Target, the DUF7079 domain-containing protein of Portibacter lacus (possibly a single domain of it): MNKEKQVRMKKIPFNKKDLVKRKPIWIAISNLYLDTELQDYQHKNIAKIINESPYSLAEVQAIDKYEVFPILKTNLISVAGAWSGFKEDWLVKSILEKLEKQNFYNDSMIKISYYFMGKITRESWEKIRAEFLRLQS

Starting nanobody (VHH): QVQLQESGGGLVQAGGSLRLSCAASAALDDIDVTGWYRQAPGKERAAAAAASDGVTYHAADSVKGRFTISRDNAKNTVYLQMNSLKPEDTAVYYCAADLDFNGDFAYWGQGTQVTVSS

Structure prediction before any mutation:
């Protein structure tokens, strides 16, 4: 019987050599920020992409919190805009620019904003986690 | 699980200061974000301020520059320093903490009453 351990979503390092493995994750989890409700098949696909990656589920959630959420959080709370997907080149560029400018203050502000706004994606993460665990069995 | 207990409330004159304490049952190193909320009479509970890594964010504009959150890891205690208090600050104050463990969210204390007289 597998028991899920609580694991902190600690920021993980990013180096340029990580881009190849990180980029599919960024694109997959950006779907959590679309203006439309995700369907079950979308949660299954995201879970599959995570399962095929070198990252743990906790690491992907940290990538979301520290790398994707800061870029895309306003789409969930603003006037409806992106419902068909984010442009991949724009998303990747935006994340890379933010990672280059990362500092202690910005990380602290991410933690605070995620505390207030991160619950917006909680239901999607619960569904993705369930699908991910099914793939592990 | 984290248990939180607020203390330090009371009656204070307008313009005065008060420091609230929030004792945590877990080591503060495991707490990423601490928040302070308040519920004024007849109103809903609302965020006042939150902090991470010594950086204070003021969720309510009315407290900007007057409220500061700090922590003492040796005592597992979070503090809310309230300066230049106004009657409008009268409320029950609650501390909250986020452990950030796979979707775990804020834990709440029991609250402490702050009353600011004119």

Residues are numbered sequentially along each chain, not by an antibody scheme. The site combines a helical surface with a loop near the target's N-terminus. At the start, the nanobody's CDR2 and nearby framework cover the helical stretch from target Phe104 to Phe116, CDR1 reaches target Arg8, Lys65, Lys111 and Tyr115, and CDR3 runs along the loop from target Lys5 to Met9. All structures and outcomes here are computed predictions, not laboratory measurements.

## Round 1: D32E/F105P

With D32E in CDR1 and F105P in CDR3, predicted affinity rises sharply. Binder Asp32 forms salt bridges with target Arg8 and Lys65 and lies against Lys111. The longer Glu32 stays in contact with the same residues but bridges only to Lys65. Binder Phe105 rests on target Lys119 and Arg122, whereas Pro105 only grazes Tyr115.

The pose shifts, and binder Asp100 loses its backbone hydrogen bond with target Met9 and its salt bridge with Lys65. These contacts do not explain the gain, and neither substitution can be credited alone. The pair becomes the running best.

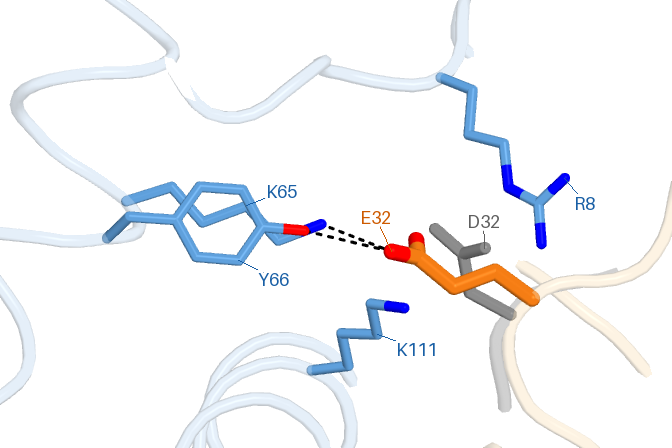
D32E, with the old side chain in gray, the new one in orange, and target Arg8, Lys65, Tyr66 and Lys111 in blue. The close-ups each come from a single predicted structure, whose polar contacts are dashed; the discussion ignores those that don't recur across predictions.

## Round 2: G103F/D104S

The CDR3 pair G103F/D104S is predicted to improve binding. Binder Gly103, which has no side chain, makes only glancing contact, while Phe103 settles against target Tyr114, Gly118, Lys119 and Arg122. Binder Asp104 skims target Lys119, and Ser104 has no lasting partner. Binder Leu99 also gains contact with target Gln6, and Asp100 with Asn2 and Lys3.

Burying an aromatic ring against the long stems of lysine and arginine is a plausible source of the gain, though the serine's share is unknown. Both substitutions are carried forward.

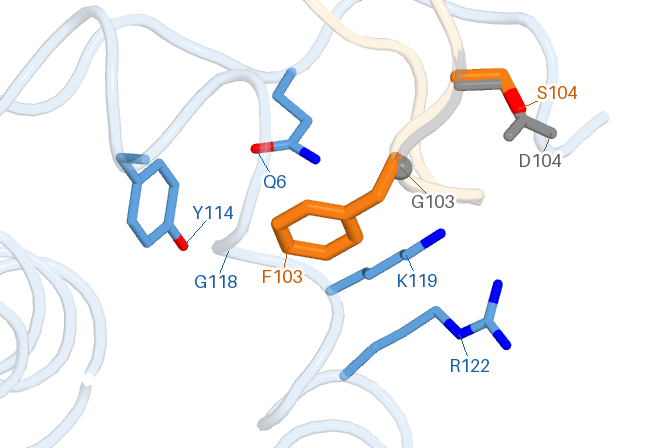
G103F/D104S beside target Gln6, Tyr114, Gly118, Lys119 and Arg122.

## Round 3: D53A/Y107W

D53A in CDR2 with Y107W in CDR3 is predicted to destabilize the complex severely. In the running best, binder Asp53 lies against target Phe104 and Ser108, hydrogen-bonds to Ser108 and forms a salt bridge with Lys111. Binder Tyr107 touches target Lys5.

The variant cannot be placed reliably, so its contacts are unknown. Alanine can make neither of the aspartate's polar interactions, but the bulkier tryptophan may also contribute. The pair is dropped.

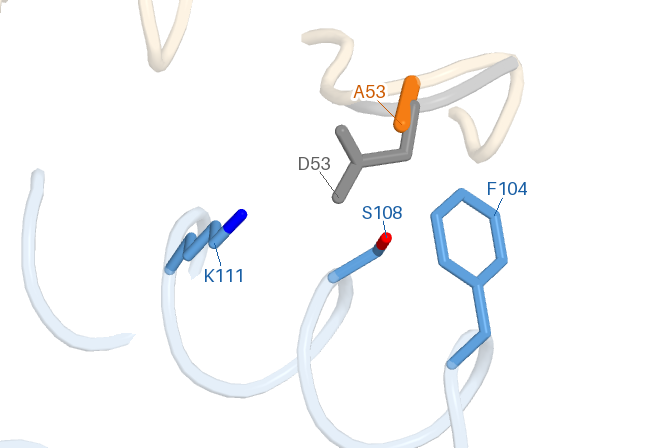
D53A beside target Phe104, Ser108 and Lys111.

## Round 4: L99R

For L99R in CDR3, the predicted effect is positive. Binder Leu99 contacts target Gln6 and Tyr115 and shares a backbone hydrogen bond with Gln6. Arg99 hydrogen-bonds to Gln6, and the pose shifts. Binder Asp30 gains a salt bridge with target Arg8, Glu32 a hydrogen bond to Tyr66, and Asp98 contact with Tyr115. Backbone hydrogen bonds from binder Asp29 to target Arg8 and from Asp30 to Lys5 disappear, as does the contact of Asp98 with Lys5.

Binder Phe103 now sits among target Leu57, Gln61, Trp125, Glu126 and Arg129. The benefit may owe more to this rearrangement than to the arginine's own bond. L99R joins the running best.

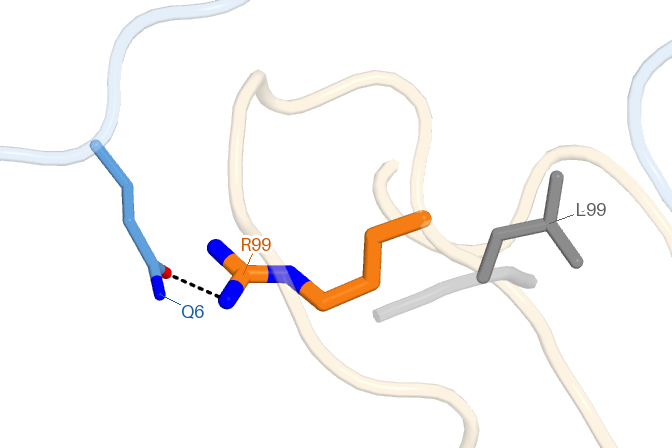
L99R beside target Gln6, with the old binder laid onto the new pose.

## Round 5: D53M

Predicted affinity falls steeply with D53M in CDR2, and no trustworthy pose emerges. Methionine offers hydrophobic surface but cannot replace the binder aspartate's salt bridge with target Lys111 or its hydrogen bond to Ser108.

This time the substitution stands alone. Together with the alanine variant, it suggests that the position needs its short, charged side chain. Asp53 stays.

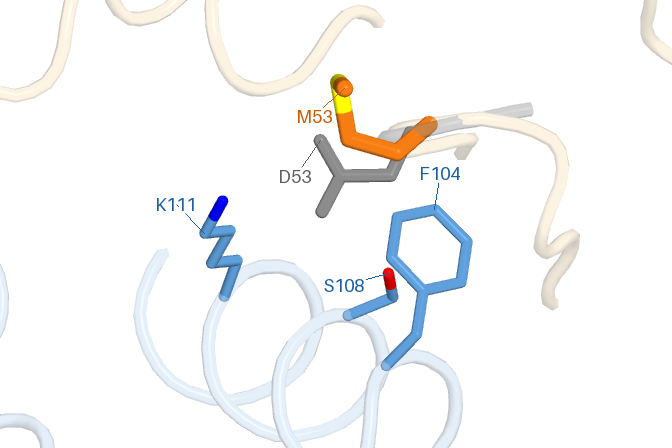
D53M beside target Phe104, Ser108 and Lys111.

## Round 6: F101Y

F101Y in CDR3 is predicted to be harmless, with no clear benefit. Binder Phe101 lies along target Gln6, Val7 and Arg8. Tyr101 preserves these contacts and adds a hydrogen bond to Arg8.

The shared ring probably does the work, while a new hydrogen bond may do little more than replace one to water. The running best keeps Phe101.

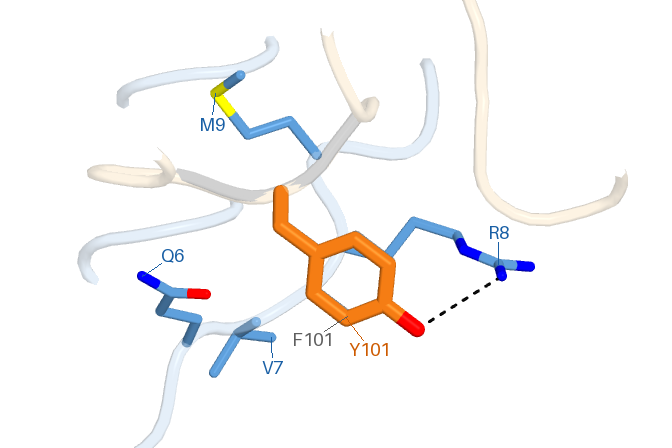
F101Y beside target Gln6, Val7, Arg8 and Met9.

## Round 7: D30S/S52T

Combining D30S in CDR1 with S52T in CDR2 is predicted to impair binding. Binder Ser30 gives up the aspartate's salt bridge with target Arg8 and finds no stable replacement. Binder Thr52 retains the serine's contacts with target Lys111 and Ile112 and adds Ser108.

Binder Asp29 gains a backbone hydrogen bond to target Arg8, but Asn102 loses its hydrogen bond to Gln61, and the Phe103 backbone loses those to Gln6 and Arg122. The missing charge is a likely cost, although the threonine cannot be cleared. Neither is kept.

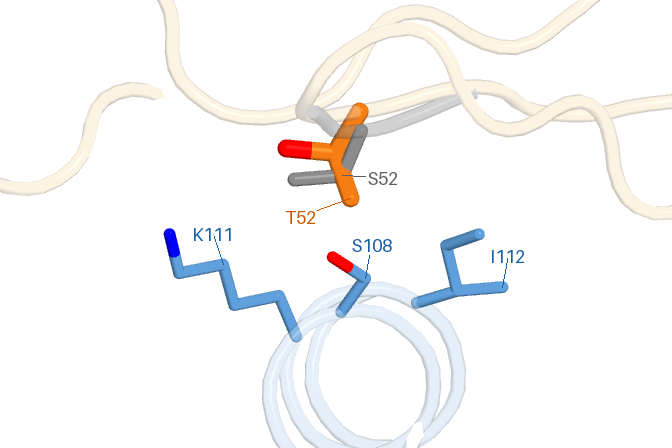
S52T beside target Ser108, Lys111 and Ile112.

## Round 8: D29E

D29E in CDR1 leaves predicted affinity essentially unchanged. Aspartate and glutamate alike only brush target Arg8, so an extra methylene with the same charge seems to matter little at this edge of the interface. The backbone hydrogen bond from binder Phe103 to target Arg122 disappears without evident cost. Asp29 is retained.

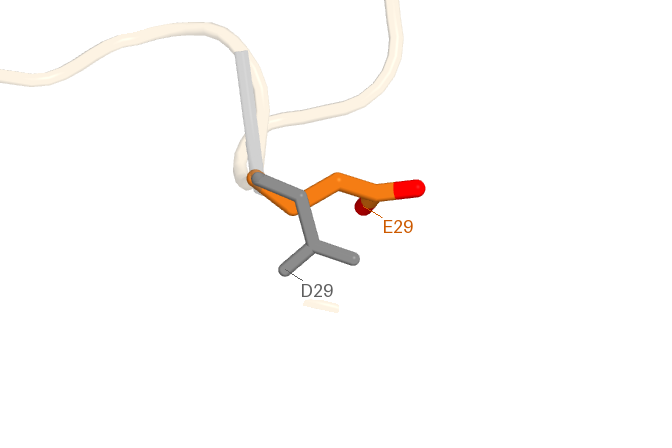
D29E, with no target residue close enough to be drawn.

## Round 9: D29N/N102D

The predicted effect of D29N in CDR1 with N102D in CDR3 is strongly negative. Binder position 29 remains marginal to target Arg8. Binder Asn102 hydrogen-bonds to the backbone of target Val7 and to Gln61, and nestles against Val7, Met9 and Gln61. Asp102 merely grazes Gln6.

Binder Phe103 also leaves target Leu57 and Gln61 for Tyr114, Lys119 and Arg122, losing its backbone bond to Gln6. Aspartate lacks asparagine's side-chain hydrogen-bond donor, which makes position 102 the likelier cause, though the pair does not isolate it. Both are discarded.

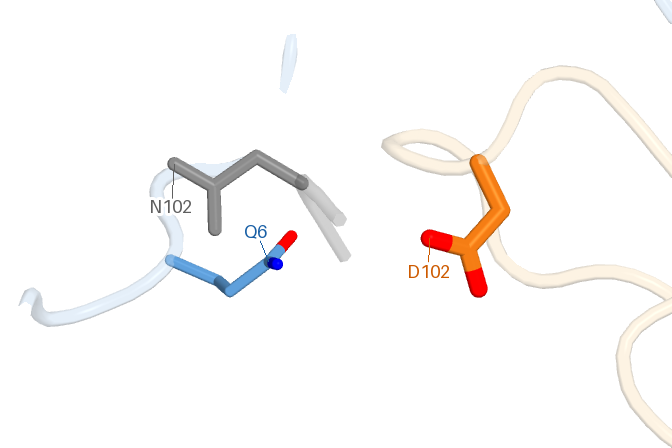
N102D beside target Gln6, with the old binder laid onto the new pose.

## Round 10: D30G

On its own, D30G in CDR1 is predicted to be very harmful. The salt bridge with target Arg8 dwindles to a faint contact. In CDR3, binder Asn102 loses its hydrogen bonds with target Val7, and Phe103 loses its backbone bond to Gln6 while gaining contact with Arg122.

Binder Asp30 may help hold the target loop where CDR3 can pair with it. The serine variant also loses the salt bridge yet fares less badly, so glycine's flexibility could add to the penalty. Asp30 remains.

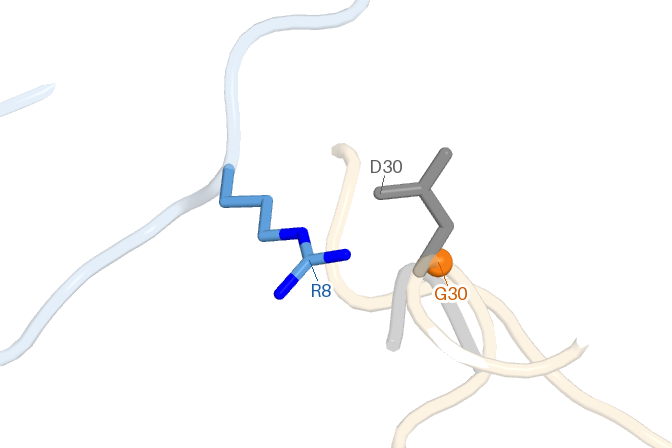
D30G beside target Arg8.

## Round 11: G35D/F101I

G35D in CDR1 and F101I in CDR3 together are predicted to impair binding greatly. Binder Gly35 scarcely reaches target Tyr115, whereas Asp35 contacts it and hydrogen-bonds to it. Binder Ile101 abandons the ring's seat along target Gln6 to Arg8 for a backbone hydrogen bond with Glu4.

The pose shifts. Binder Asp98 gains a salt bridge with target Lys5, and Asp29 a backbone bond to Arg8. However, the links from binder Asp30 to target Arg8, Glu32 to Tyr66 and Tyr37 to Tyr115 all break. Either crowding at Tyr115 or the missing ring could be responsible, and the running best stands.

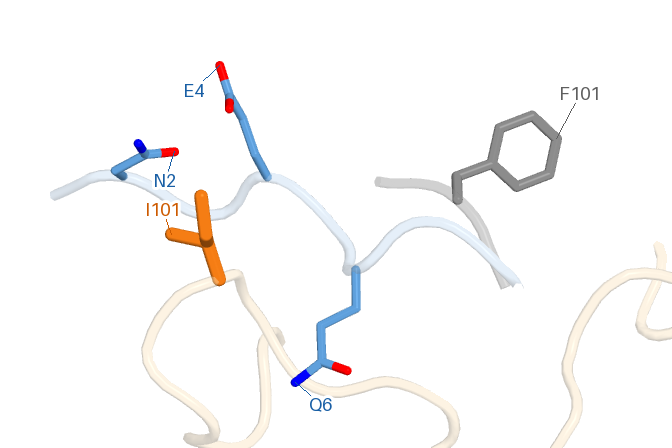
F101I beside target Asn2, Glu4 and Gln6, with the old binder laid onto the new pose.

## Round 12: D98F/F103W

Predicted affinity falls a long way with D98F/F103W, both in CDR3. Binder Phe98 touches target Tyr115, as the aspartate does. Of the target residues surrounding binder Phe103, Trp103 keeps only Trp125. Its backbone bonds to target Gln6 and Arg122 vanish, along with that of binder Ser104 to Arg122.

The indole may be too large for this niche, but losing the charge at binder position 98 could matter too. The pair is set aside.

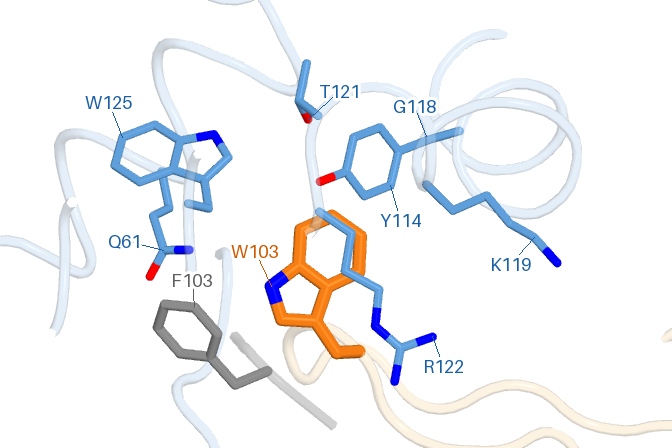
F103W amid target residues including Gln61, Tyr114, Arg122 and Trp125.

## Round 13: E32D/F103L

E32D in CDR1 with F103L in CDR3 is predicted to destabilize the complex markedly. Back at aspartate, binder position 32 still bridges to target Lys65 and touches Lys111, but no longer hydrogen-bonds to Tyr66. Binder Leu103 contacts only target Arg129, and the backbone bonds of positions 103 and 104 are gone.

A new salt bridge from binder Asp100 to target Lys65 does not appear to compensate. Both replacements are smaller and may leave the interface underfilled. Neither is adopted.

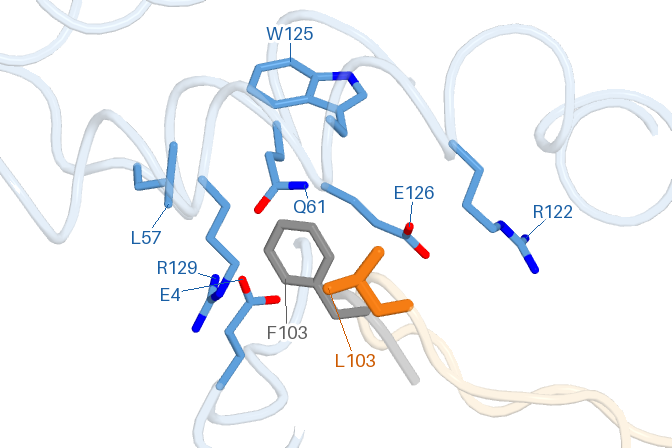
F103L amid target residues including Leu57, Gln61, Trp125 and Arg129.

## Round 14: E32W/A96I

For E32W in CDR1 plus A96I in CDR3, the predicted effect is heavily negative. The variant has no dependable placement on the target. Tryptophan removes the charge that pairs binder Glu32 with target Lys65 and brings bulk to a polar spot by Tyr66 and Lys111.

Binder Ala96 only just meets target Tyr115, and a branched isoleucine might crowd that region or disturb the base of CDR3. The two effects cannot be separated, and the running best is unchanged.

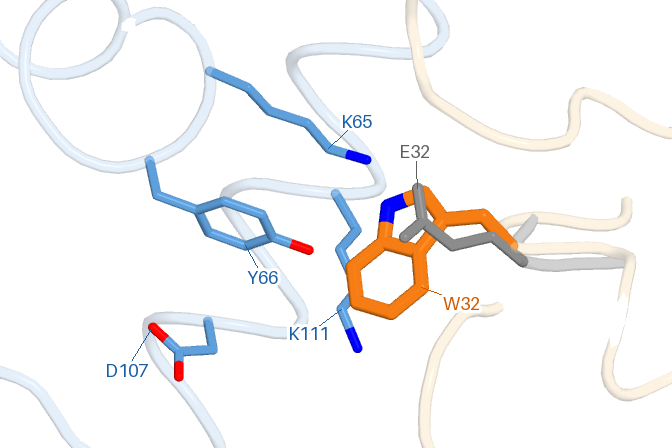
E32W beside target Lys65, Tyr66, Asp107 and Lys111, with the variant laid onto the earlier design's pose.

## Round 15: F103L

By itself, F103L in CDR3 is predicted to be harmful. Binder Leu103 again reaches only target Arg129, giving up Leu57, Gln61, Trp125 and Glu126, and the backbone bonds of positions 103 and 104 are again lost. Hydrophobicity alone seems insufficient where a flat phenyl ring fits.

The decline is milder than in round 13, which suggests that E32D adds a cost of its own, perhaps through the lost bond to target Tyr66. Phe103 is kept.

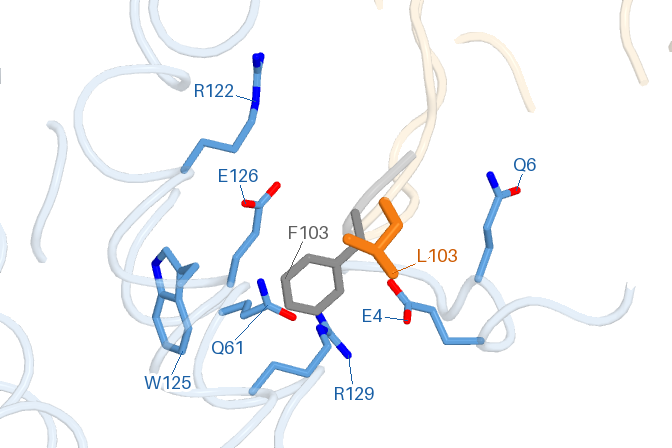
F103L amid target residues including Gln6, Gln61, Arg122, Trp125 and Arg129.

## Round 16: D98G/D100N

The CDR3 pair D98G/D100N is predicted to impair binding severely, and the resulting pose is too uncertain to read. In the running best, binder Asp98 rests against target Tyr115, while Asp100 forms a salt bridge with Arg8 and a backbone hydrogen bond with Met9.

The pair removes negative charge facing a basic surface, and glycine may also loosen the loop. Their separate contributions are unknown. Both aspartates stay.

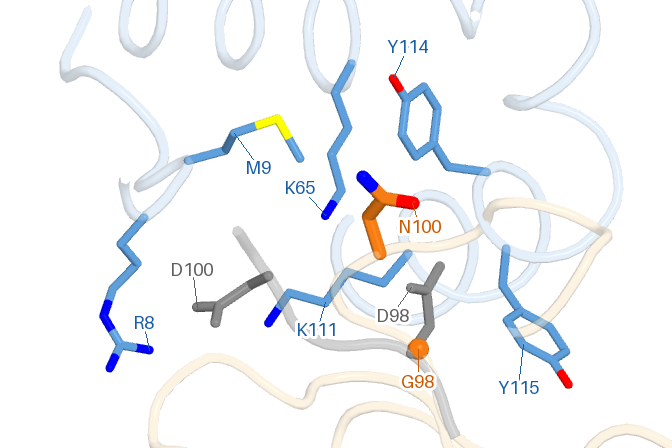
D98G/D100N near target Arg8, Met9, Lys65 and Tyr115, with the variant laid onto the earlier design's pose.

## Round 17: S52Y/Y57T

With S52Y/Y57T in CDR2, predicted affinity falls drastically, and the nanobody finds no convincing position. Binder Ser52 ordinarily fits against target Lys111 and Ile112, and Tyr57 covers the hydrophobic patch of Met109, Ile112 and Phe116.

Tyrosine may be too large for the first spot, and threonine too small for the second. Either could account for the result, and the pair goes no further.

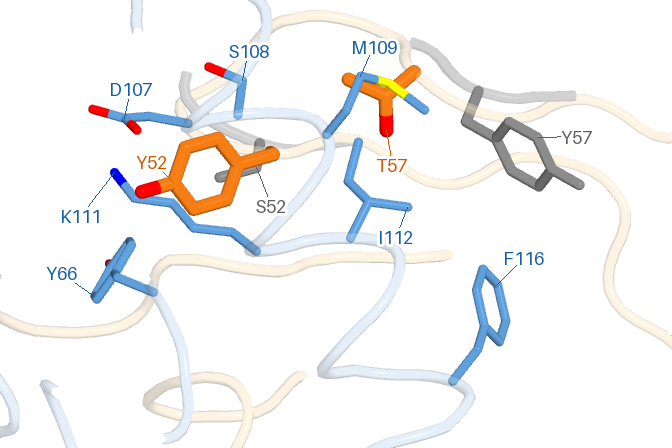
S52Y/Y57T near target Met109, Lys111, Ile112 and Phe116, with the variant laid onto the earlier design's pose.

## Round 18: N102S

N102S in CDR3 is predicted to destabilize the complex. Binder Ser102 preserves the backbone pairing with target Val7 and the contact with Met9, but loses the asparagine's other hydrogen bonds to Val7 and Gln61. Backbone bonds from binder Phe103 to target Gln6 and from Ser104 to Arg122 also go.

Serine is probably too short to link the target's loop and helix. With the aspartate variant, this points to a need for the full amide, and Asn102 is retained.

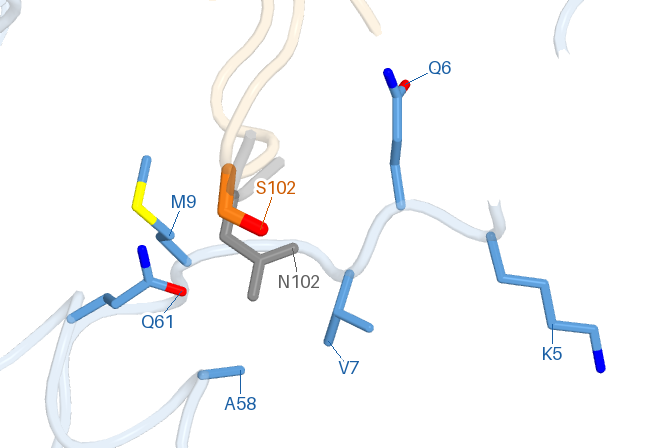
N102S amid target residues including Gln6, Val7, Met9 and Gln61.

## The overall best design

The overall best comes from round 4 and carries D32E/L99R/G103F/D104S/F105P. Its interface is modelled with confidence, and it is predicted to bind far better than the starting nanobody.

Final sequence: QVQLQESGGGLVQAGGSLRLSCAASAALDDIEVTGWYRQAPGKERAAAAAASDGVTYHAADSVKGRFTISRDNAKNTVYLQMNSLKPEDTAVYYCAADRDFNFSPAYWGQGTQVTVSS

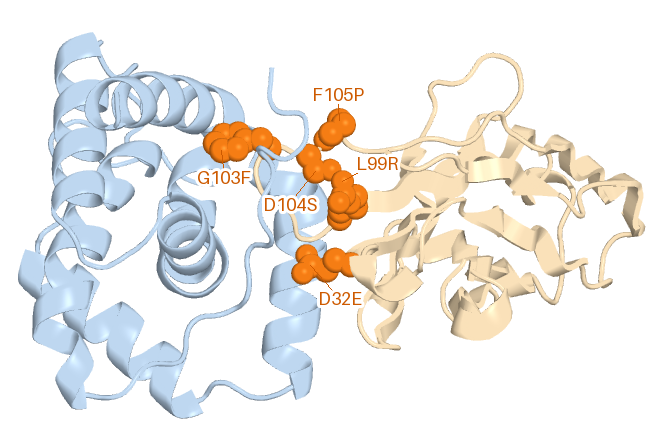
The final complex, with the target in pale blue, the binder in pale orange and the side chains that differ from the start as orange spheres.

## What this target wants

The predictions favor acidic binder side chains facing the target's basic residues: Asp30 and Asp100 at Arg8, Glu32 at Lys65 with reach to Tyr66, and Asp53 at Lys111 and Ser108. Single substitutions support Asp30 and Asp53 most directly.

In CDR3, they favor Arg99 over leucine, an aromatic ring at 101 along target Gln6 to Arg8, asparagine at 102 between target Val7 and Gln61, and phenylalanine at 103 beside target Leu57 and Trp125. Ser104 and Pro105 arrive in helpful pairs, but their individual value is untested.

On the helical face, the best model has binder Val33, Tyr37 and Asp98 against target Tyr115, a small Ser52 against Ile112, and Tyr57 over Met109, Ile112 and Phe116. Glutamate at binder position 29 and tyrosine at 101 appear tolerated without gain.

The predictions argue against neutralizing the interface acids, shortening Asn102 or replacing Phe103 with leucine. Less certainly, since the evidence comes from pairs, they disfavor a charge at binder position 102, larger side chains at 35, 96 and 103, and bulky rings at 32, 52 and 98. An added contact is not enough if the surrounding hydrogen bonds are lost to make it.